Designing a nanobody against a group I intron-associated PD-(D/E)XK endonuclease

Target, the endonuclease from Staphylococcaceae (possibly one domain of it): MAHESTLTGGVSEHLATAMLLSNGFSVFHAAVPEVYDLIVVGKDDDGDNVVFTVQVKTVKIRSDREGQVVIKGANSNGVPYSRKDVDYIFGVHLDSNTGYLIPNNEQSEYWAMDFETARTKWTEYSL

Starting nanobody, numbered sequentially along the chain: QVQLVESGGGLVQPGRSLRLSCAASGYTFLILYMAWYRQAPGKQRELVASINGQGRTNYADSVKGRFTISRDNGKNTVYLQMNSLKPEDTAVYYCNVNDTDYWGQGTQVTVSS

The predicted pose of the binder on its target:
Amino acid sequence: MAHESTLTGGVSEHLATAMLLSNGFSVFHAAVPEVYDLIVVGKDDDGDNVVFTVQVKTVKIRSDREGQVVIKGANSNGVPYSRKDVDYIFGVHLDSNTGYLIPNNEQSEYWAMDFETARTKWTEYSL
Amino acid sequence: QVQLVESGGGLVQPGRSLRLSCAASGYTFLILYMAWYRQAPGKQRELVASINGQGRTNYADSVKGRFTISRDNGKNTVYLQMNSLKPEDTAVYYCNVNDTDYWGQGTQVTVSS
Repeated sequence: MAHESTLTGGVSEHLATAMLLSNGFSVFHAAVPEVYDLIVVGKDDDGDNVVFTVQVKTVKIRSDREGQVVIKGANSNGVPYSRKDVDYIFGVHLDSNTGYLIPNNEQSEYWAMDFETARTKWTEYSL
Repeated sequence: QVQLVESGGGLVQPGRSLRLSCAASGYTFLILYMAWYRQAPGKQRELVASINGQGRTNYADSVKGRFTISRDNGKNTVYLQMNSLKPEDTAVYYCNVNDTDYWGQGTQVTVSS
């Protein structure tokens, strides 16, 4: 039986997949463990093909930080993902089935004061 | 290689308008965020306006109601409409994509009698 944190991460990956698919992207999961969780294929606003790698994270609401919306940008050792490996981070908020696509700028975390700011600062998807 | 080309700057009198353009090219990534920054002599570069991939905008308090950021659908071009210009808007204006460290040459805006 998988550990609870592994199941939560799996739910977030599948929700991210569903959100991206419903917005016209094709989504591919790695056959073996990789630094990224997904490869995503689609078209940008110009109609040009895009292919990018995505690391999926579960959004945390930090009550100790006045309710900040926080998405980790680092691995379990606290090392930020390199832009060579991870193009974007996709943060899934499980309680609302809402996702945020964020460019990887090699930061340990990304945060917004609240959800209104998050949807202005990041690209929001929902089911 | 990513290239950012700003244009539309110039010398104008207070109260007049300018429209800046920025063309972005050379990506291998999805553009989720485009922004205008400015830097006056002796000051730090500051965010002026931003627009995300879904058209949601954010503005610095000093420009709200006077400046409008927009993005051309189907193009990697961002605009800044600057109305009711003031001398304190004098700066070099830079565009930015996905909050990266790639910067162009900028375009000078000078508001002076």

Every structure and binding effect described here, however plausible, was computed and not measured.

1. The first candidate carried N98->G in CDR3, where the asparagine had rested against target P103 and made a backbone hydrogen bond with target N105. The modelled interaction got much weaker, and no reliable pose emerged. Glycine gives up the side chain and frees the backbone, either of which could have unsettled this loop.

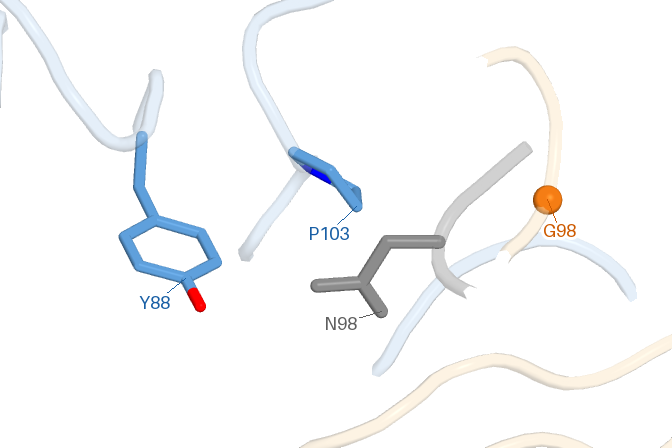
N98->G overlaid on the earlier pose near target Y88 and P103, with the old side chain gray, the new one orange and target residues blue. The close-ups each come from a single predicted structure, whose polar contacts are dashed; the text follows the consensus of the predictions, so the two can differ.

2. Q54->N/D101->E changed CDR2 and CDR3. Q54 had lain against target T123 and E124, hydrogen bonding to the E124 backbone, while D101 had no lasting contact. This candidate came out far ahead in the prediction and became the reference. N54 kept the glutamine's contacts, and E101 formed a salt bridge with target R83, plausibly through its longer reach. Binder L32 traded target I102 for T123, and binder G53 gained a backbone hydrogen bond with T123. Neither mutation was tested alone, so the credit cannot be divided.

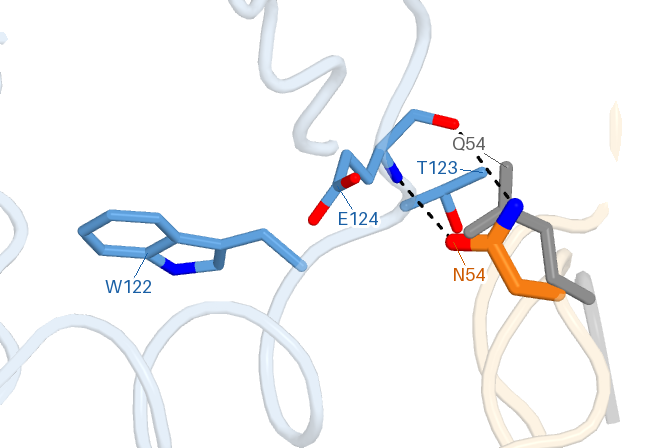
Q54->N beside target W122, T123 and E124.

3. Y27->N replaced a CDR1 tyrosine that only grazed target D44. The predicted ranking hardly moved, and the reference was kept. N27 found no regular partner, although binder L32 regained target I102 and binder R56 met target T120. The ring apparently contributed little.

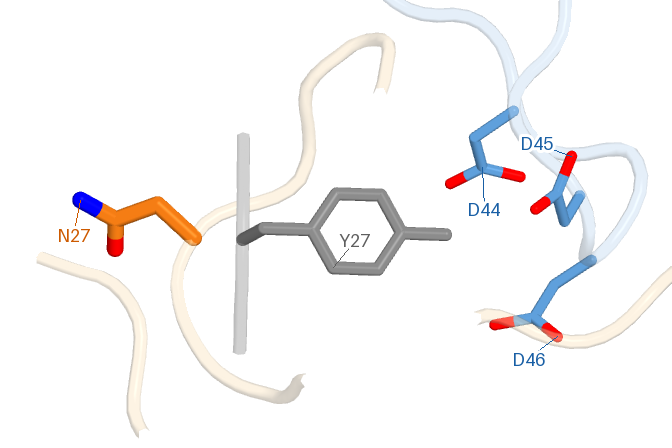
Y27->N near target D44, D45 and D46.

4. R56->N removed a CDR2 arginine that lay against target R119, placing like charges close together. The candidate finished level with the reference in the prediction and was not adopted. N56 contacted target R119 and T120 and hydrogen bonded to the R119 backbone. Removing an apparent repulsion brought no gain, perhaps because water already screened the charges.

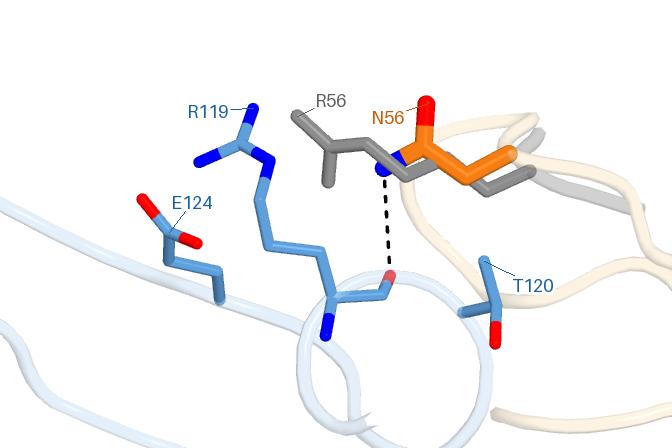
R56->N with target R119, T120 and E124.

5. N54->Y altered the CDR2 residue that sat on target T123 and E124 and hydrogen bonded to the E124 backbone. The result was a far poorer predicted binder, with no dependable placement on the target. Both glutamine and asparagine had made that bond, so the site probably suits an amide better than a bulky ring.

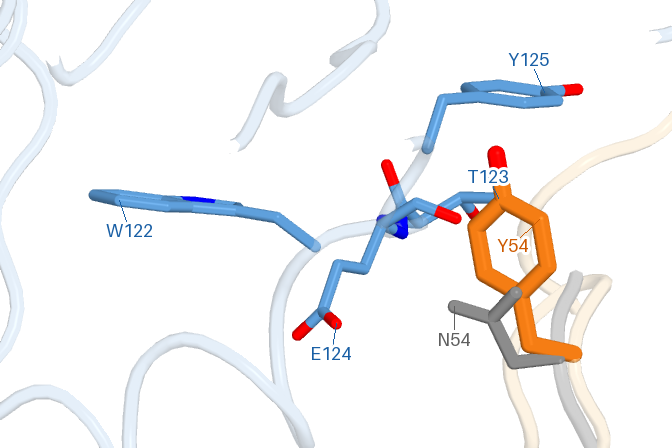
N54->Y overlaid on the earlier pose, with target W122, T123, E124 and Y125.

6. F29->Q/R56->W/D99->S touched each CDR. F29 had brushed target V50 and Y88, R56 had leaned on target R119, and D99 had just reached target N105. The candidate ranked lower in the prediction. Q29 hydrogen bonded to target D87, W56 covered target R119 and T120, and S99 made a backbone hydrogen bond with N105, but binder N54 lost target T123. The tryptophan may have disturbed CDR2, though no mutation was isolated. New contacts did not guarantee a better design.

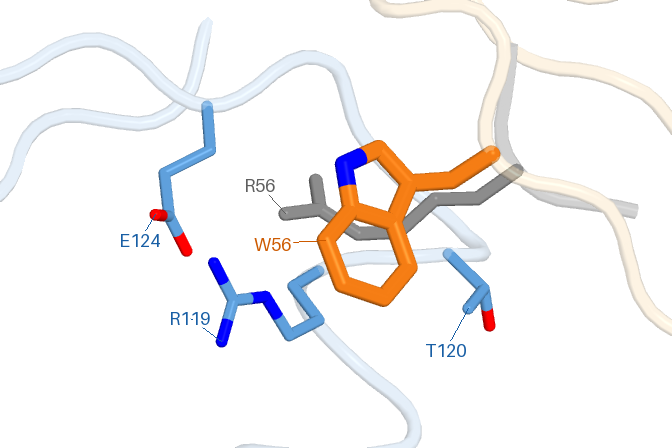
R56->W with target R119, T120 and E124.

7. Next came Y33->F/N52->Y/G53->D. Y33 in CDR1 had skimmed target K121. In CDR2, N52 had hydrogen bonded to the backbone of target R119, T120 and W122, and G53 had made a backbone hydrogen bond with target T123. The modelled interaction got far weaker, and the pose became uncertain. Tyrosine cannot reproduce an amide's bonding pattern, and aspartate adds bulk and charge where there was no side chain, so the CDR2 mutations were the likelier causes.

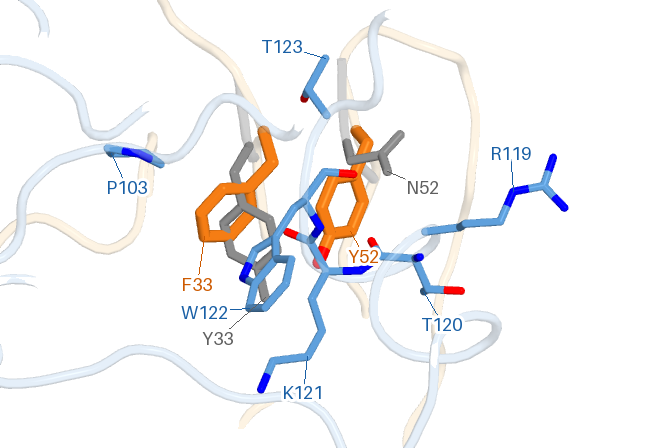
N52->Y and Y33->F overlaid on the earlier pose, with target P103 and R119 through T123.

8. L30->F/L32->D/D99->M replaced both CDR1 leucines and a CDR3 aspartate. L30 had nestled against target F25, F52 and Y88, and L32 against target Y88, L101 and T123, with backbone hydrogen bonds to Y88 and T123 respectively. D99 had lightly touched target N105. The candidate came out behind in the prediction, and its pose shifted. F30 met target F25, K43, D44 and V50, D32 hydrogen bonded to Y88, and M99 reached target K121. Binder I31 moved onto target F52, Y88 and L101, while binder N54 lost target E124 and the salt bridge to target R83 broke. A charge on this largely hydrophobic patch plausibly encouraged the rearrangement.

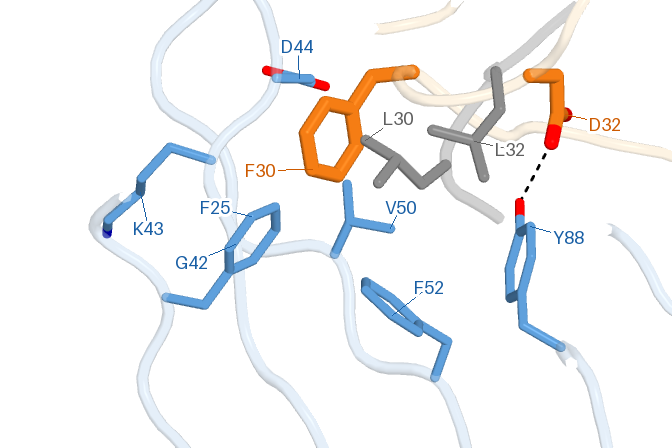
L30->F and L32->D among target F25, K43, D44, V50, F52 and Y88.

9. Y27->I/L32->F lay within CDR1, where Y27 had been at the fringe of target D44 and L32 had sat on target Y88, L101 and T123. This was a poorer predicted binder. I27 made no persistent contact. F32 kept the backbone bond with T123 and spread over target F25, F52, Y88 and L101, while binder L30 lost its packing on Y88 and gained target D44 and V50. Since position 27 had tolerated asparagine, the larger ring at 32 probably did the harm by crowding L30.

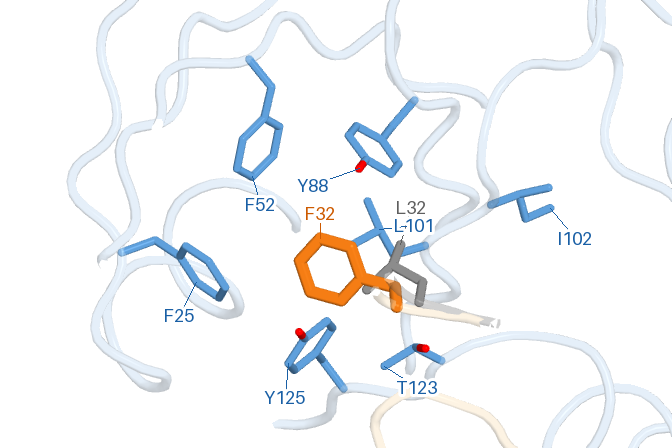
L32->F among target F25, F52, Y88, L101, I102, T123 and Y125.

10. F29->P/L30->F/I31->L rewrote consecutive CDR1 residues. F29 had been in slight contact with target V50 and Y88, I31 with Y88 alone, and L30 had been seated on target F25, F52 and Y88. The modelled interaction got weaker. P29 only brushed Y88, and L31 had no stable partner. F30 kept the backbone bond with Y88 but packed against F25, V50 and F52, and binder L32 lost its packing on target T123. The ring may have fitted less well than leucine, or proline may have constrained the loop.

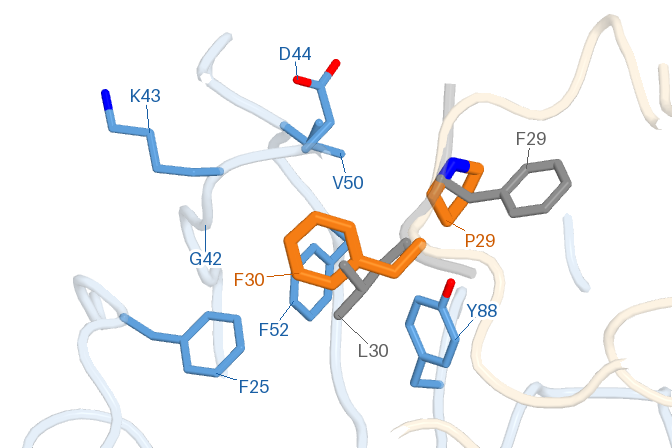
L30->F and F29->P near target F25, K43, D44, V50, F52 and Y88.

11. T57->I changed a CDR2 threonine at the edge of target T120. The prediction was essentially unchanged, so the reference stood. I57 touched T120 just as lightly, and binder F29 settled against target Y88. Position 57 seemed too peripheral for extra hydrophobicity to matter.

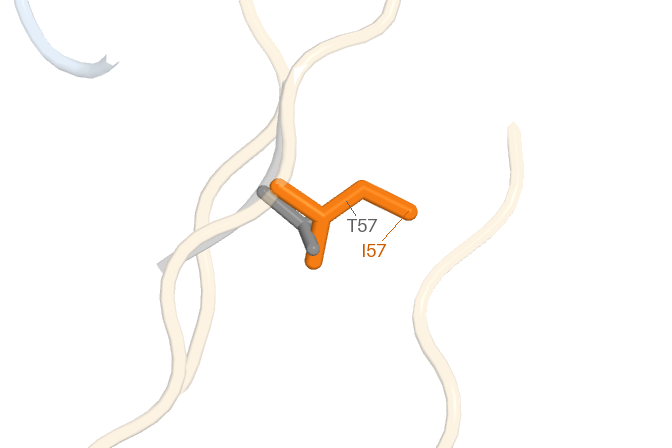
T57->I, with no target residue close enough to be drawn.

12. Y33->F removed the hydroxyl from the CDR1 tyrosine that skimmed target K121. The candidate ranked about level in the prediction and was set aside. F33 lay more fully against K121, and binder R56 reached target T120. Because this mutation was harmless alone, the loss in candidate 7 pointed more firmly to positions 52 and 53.

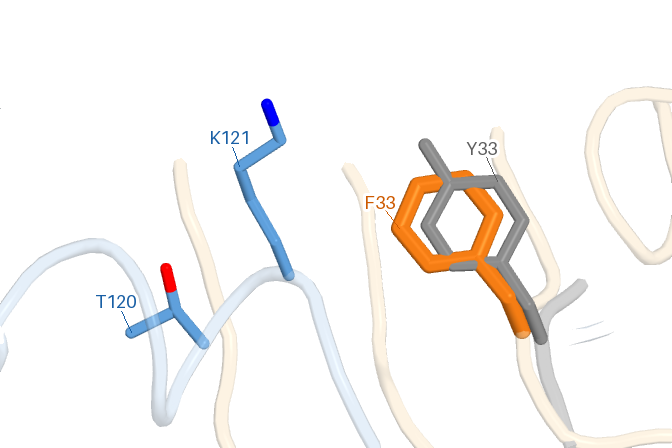
Y33->F beside target T120 and K121.

13. G53->Y added a ring to the CDR2 glycine whose backbone hydrogen bonded with target T123. It fell far behind in the prediction, without a trustworthy pose. Glycine allows close approach and backbone angles that other residues disfavor, and this loop may have needed either.

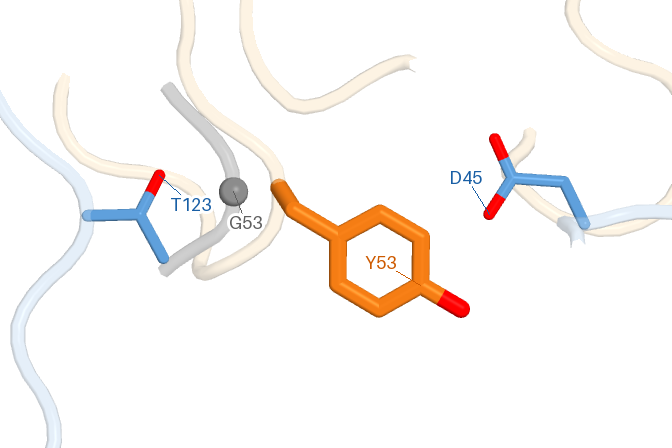
G53->Y overlaid on the earlier pose, with target D45 and T123.

14. F29->K put a positive charge in CDR1, where phenylalanine had made only glancing contact with target V50 and Y88. The modelled interaction got stronger, and this candidate became the reference. K29 formed a salt bridge with target D87, packed against D87 and Y88, and hydrogen bonded to the backbone of target V51. Lysine probably suited the site because its hydrocarbon stem could lie along the ring while its charged tip reached the carboxylate.

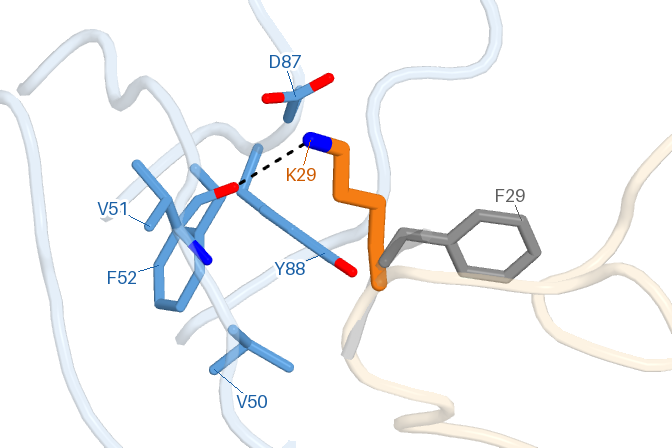
F29->K with target V50, V51, F52, D87 and Y88.

15. T57->S/N58->G trimmed CDR2 residues that both bordered target T120. The candidate came out even in the prediction, leaving the reference in place. S57 still grazed T120, G58 held no contact, and binder N52 gained packing against target W122. Neither original side chain appeared important.

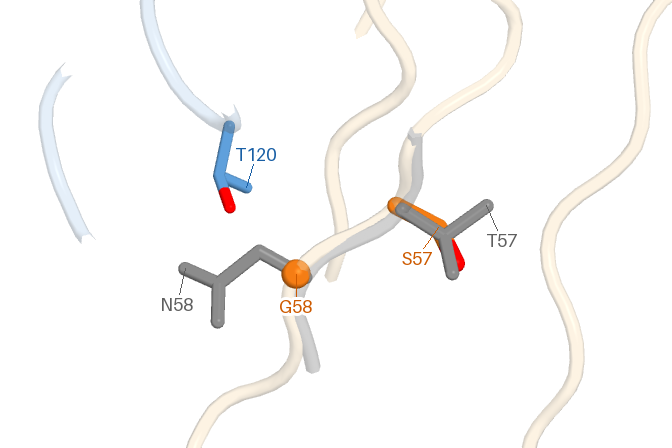
T57->S and N58->G near target T120.

16. G53->W returned to the CDR2 glycine and its backbone bond with target T123. The candidate ranked far lower in the prediction and could not be placed with confidence. As with tyrosine, lack of room or an altered backbone was the likely reason.

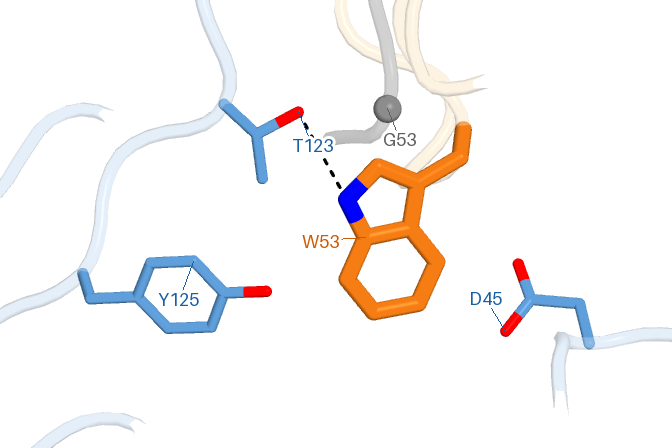
G53->W near target D45, T123 and Y125.

17. Y27->A/T28->I/Y33->L changed CDR1. In the current reference, Y27 had grazed target Y88, T28 had grazed target V50, and Y33 had rested on target K121. The candidate was a better predicted binder and became the reference. A27 and I28 made no lasting contact, L33 only brushed target T120 and K121, and binder R56 gained packing on T120. These contacts do not explain the improvement, and no single mutation can be credited.

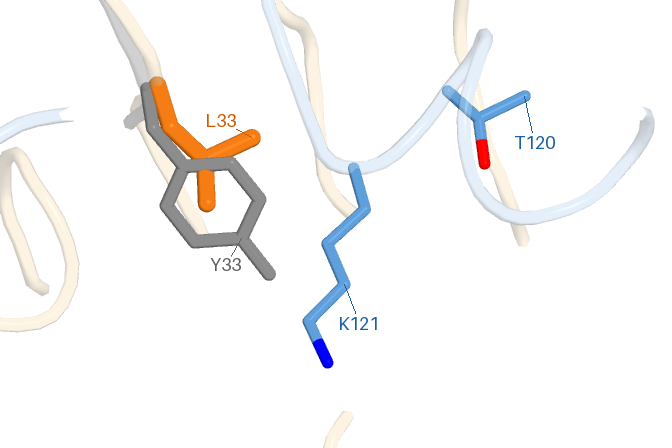
Y33->L beside target T120 and K121.

18. K29->V/L30->I/N52->Y spanned CDR1 and CDR2. K29 had bridged to target D87 while lying along target V50, F52 and Y88. L30 had contacted target F25, D44, F52 and Y88, and N52 had bonded to the backbone of target R119, T120 and W122. The modelled interaction got much weaker, leaving no reliable pose. Losing the charge, changing the leucine's branching and replacing the amide could each have contributed.

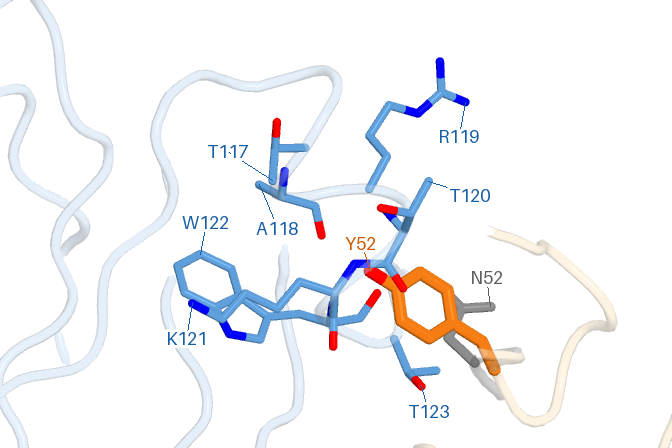
N52->Y overlaid on the earlier pose, with target T117 through T123.

19. K29->R/D99->L replaced the CDR1 lysine paired with target D87 and the CDR3 aspartate that made a backbone hydrogen bond with target N105. The candidate came out far behind in the prediction, its pose unresolved. Arginine kept the charge, but its broad tip may not have fitted, or leucine may have disturbed CDR3. The two effects were not separated.

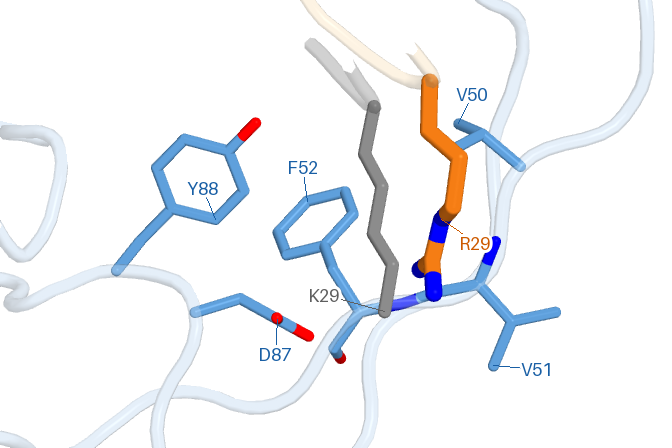
K29->R overlaid on the earlier pose, with target V50, V51, F52, D87 and Y88.

Candidate 17 was the best overall, a far better predicted binder than the start, with a confidently modelled interface. It carried Y27->A/T28->I/F29->K/Y33->L/Q54->N/D101->E.

Final sequence: QVQLVESGGGLVQPGRSLRLSCAASGAIKLILLMAWYRQAPGKQRELVASINGNGRTNYADSVKGRFTISRDNGKNTVYLQMNSLKPEDTAVYYCNVNDTEYWGQGTQVTVSS

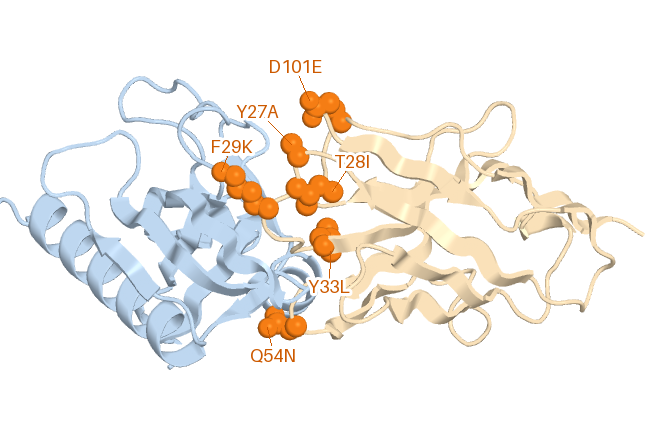
The final complex, with the target pale blue, the binder pale orange and side chains that differ from the start as orange spheres.

For this target, the predictions favor leucines at binder positions 30 and 32, covering the hydrophobic patch formed by target F25, F52, Y88 and L101. Every candidate that replaced either ranked lower, though always alongside other mutations. Beside this patch they favor lysine at binder 29, paired with target D87. Glutamate at binder 101, paired with target R83, is also worth keeping, although it arrived together with N54.

Along target R119 to E124, the predictions favor compact residues that hydrogen bond with the target's main chain: binder N52, G53 and N54. They also favor keeping binder N98 against target P103 and N105. Framework residues contributed too, with binder R71 forming a salt bridge to target D45 and binder G74 and K75 making backbone hydrogen bonds with target D45 and D46, but these were never varied.

Binder positions 27, 33 and 56 to 58 accepted at least some substitutions and offer the most freedom. The changes to avoid, judging by the predictions, are aromatic rings at binder 52 to 54, glycine at 98 and, less certainly, rings at 30 or 32, a negative charge at 32 and replacement of D99.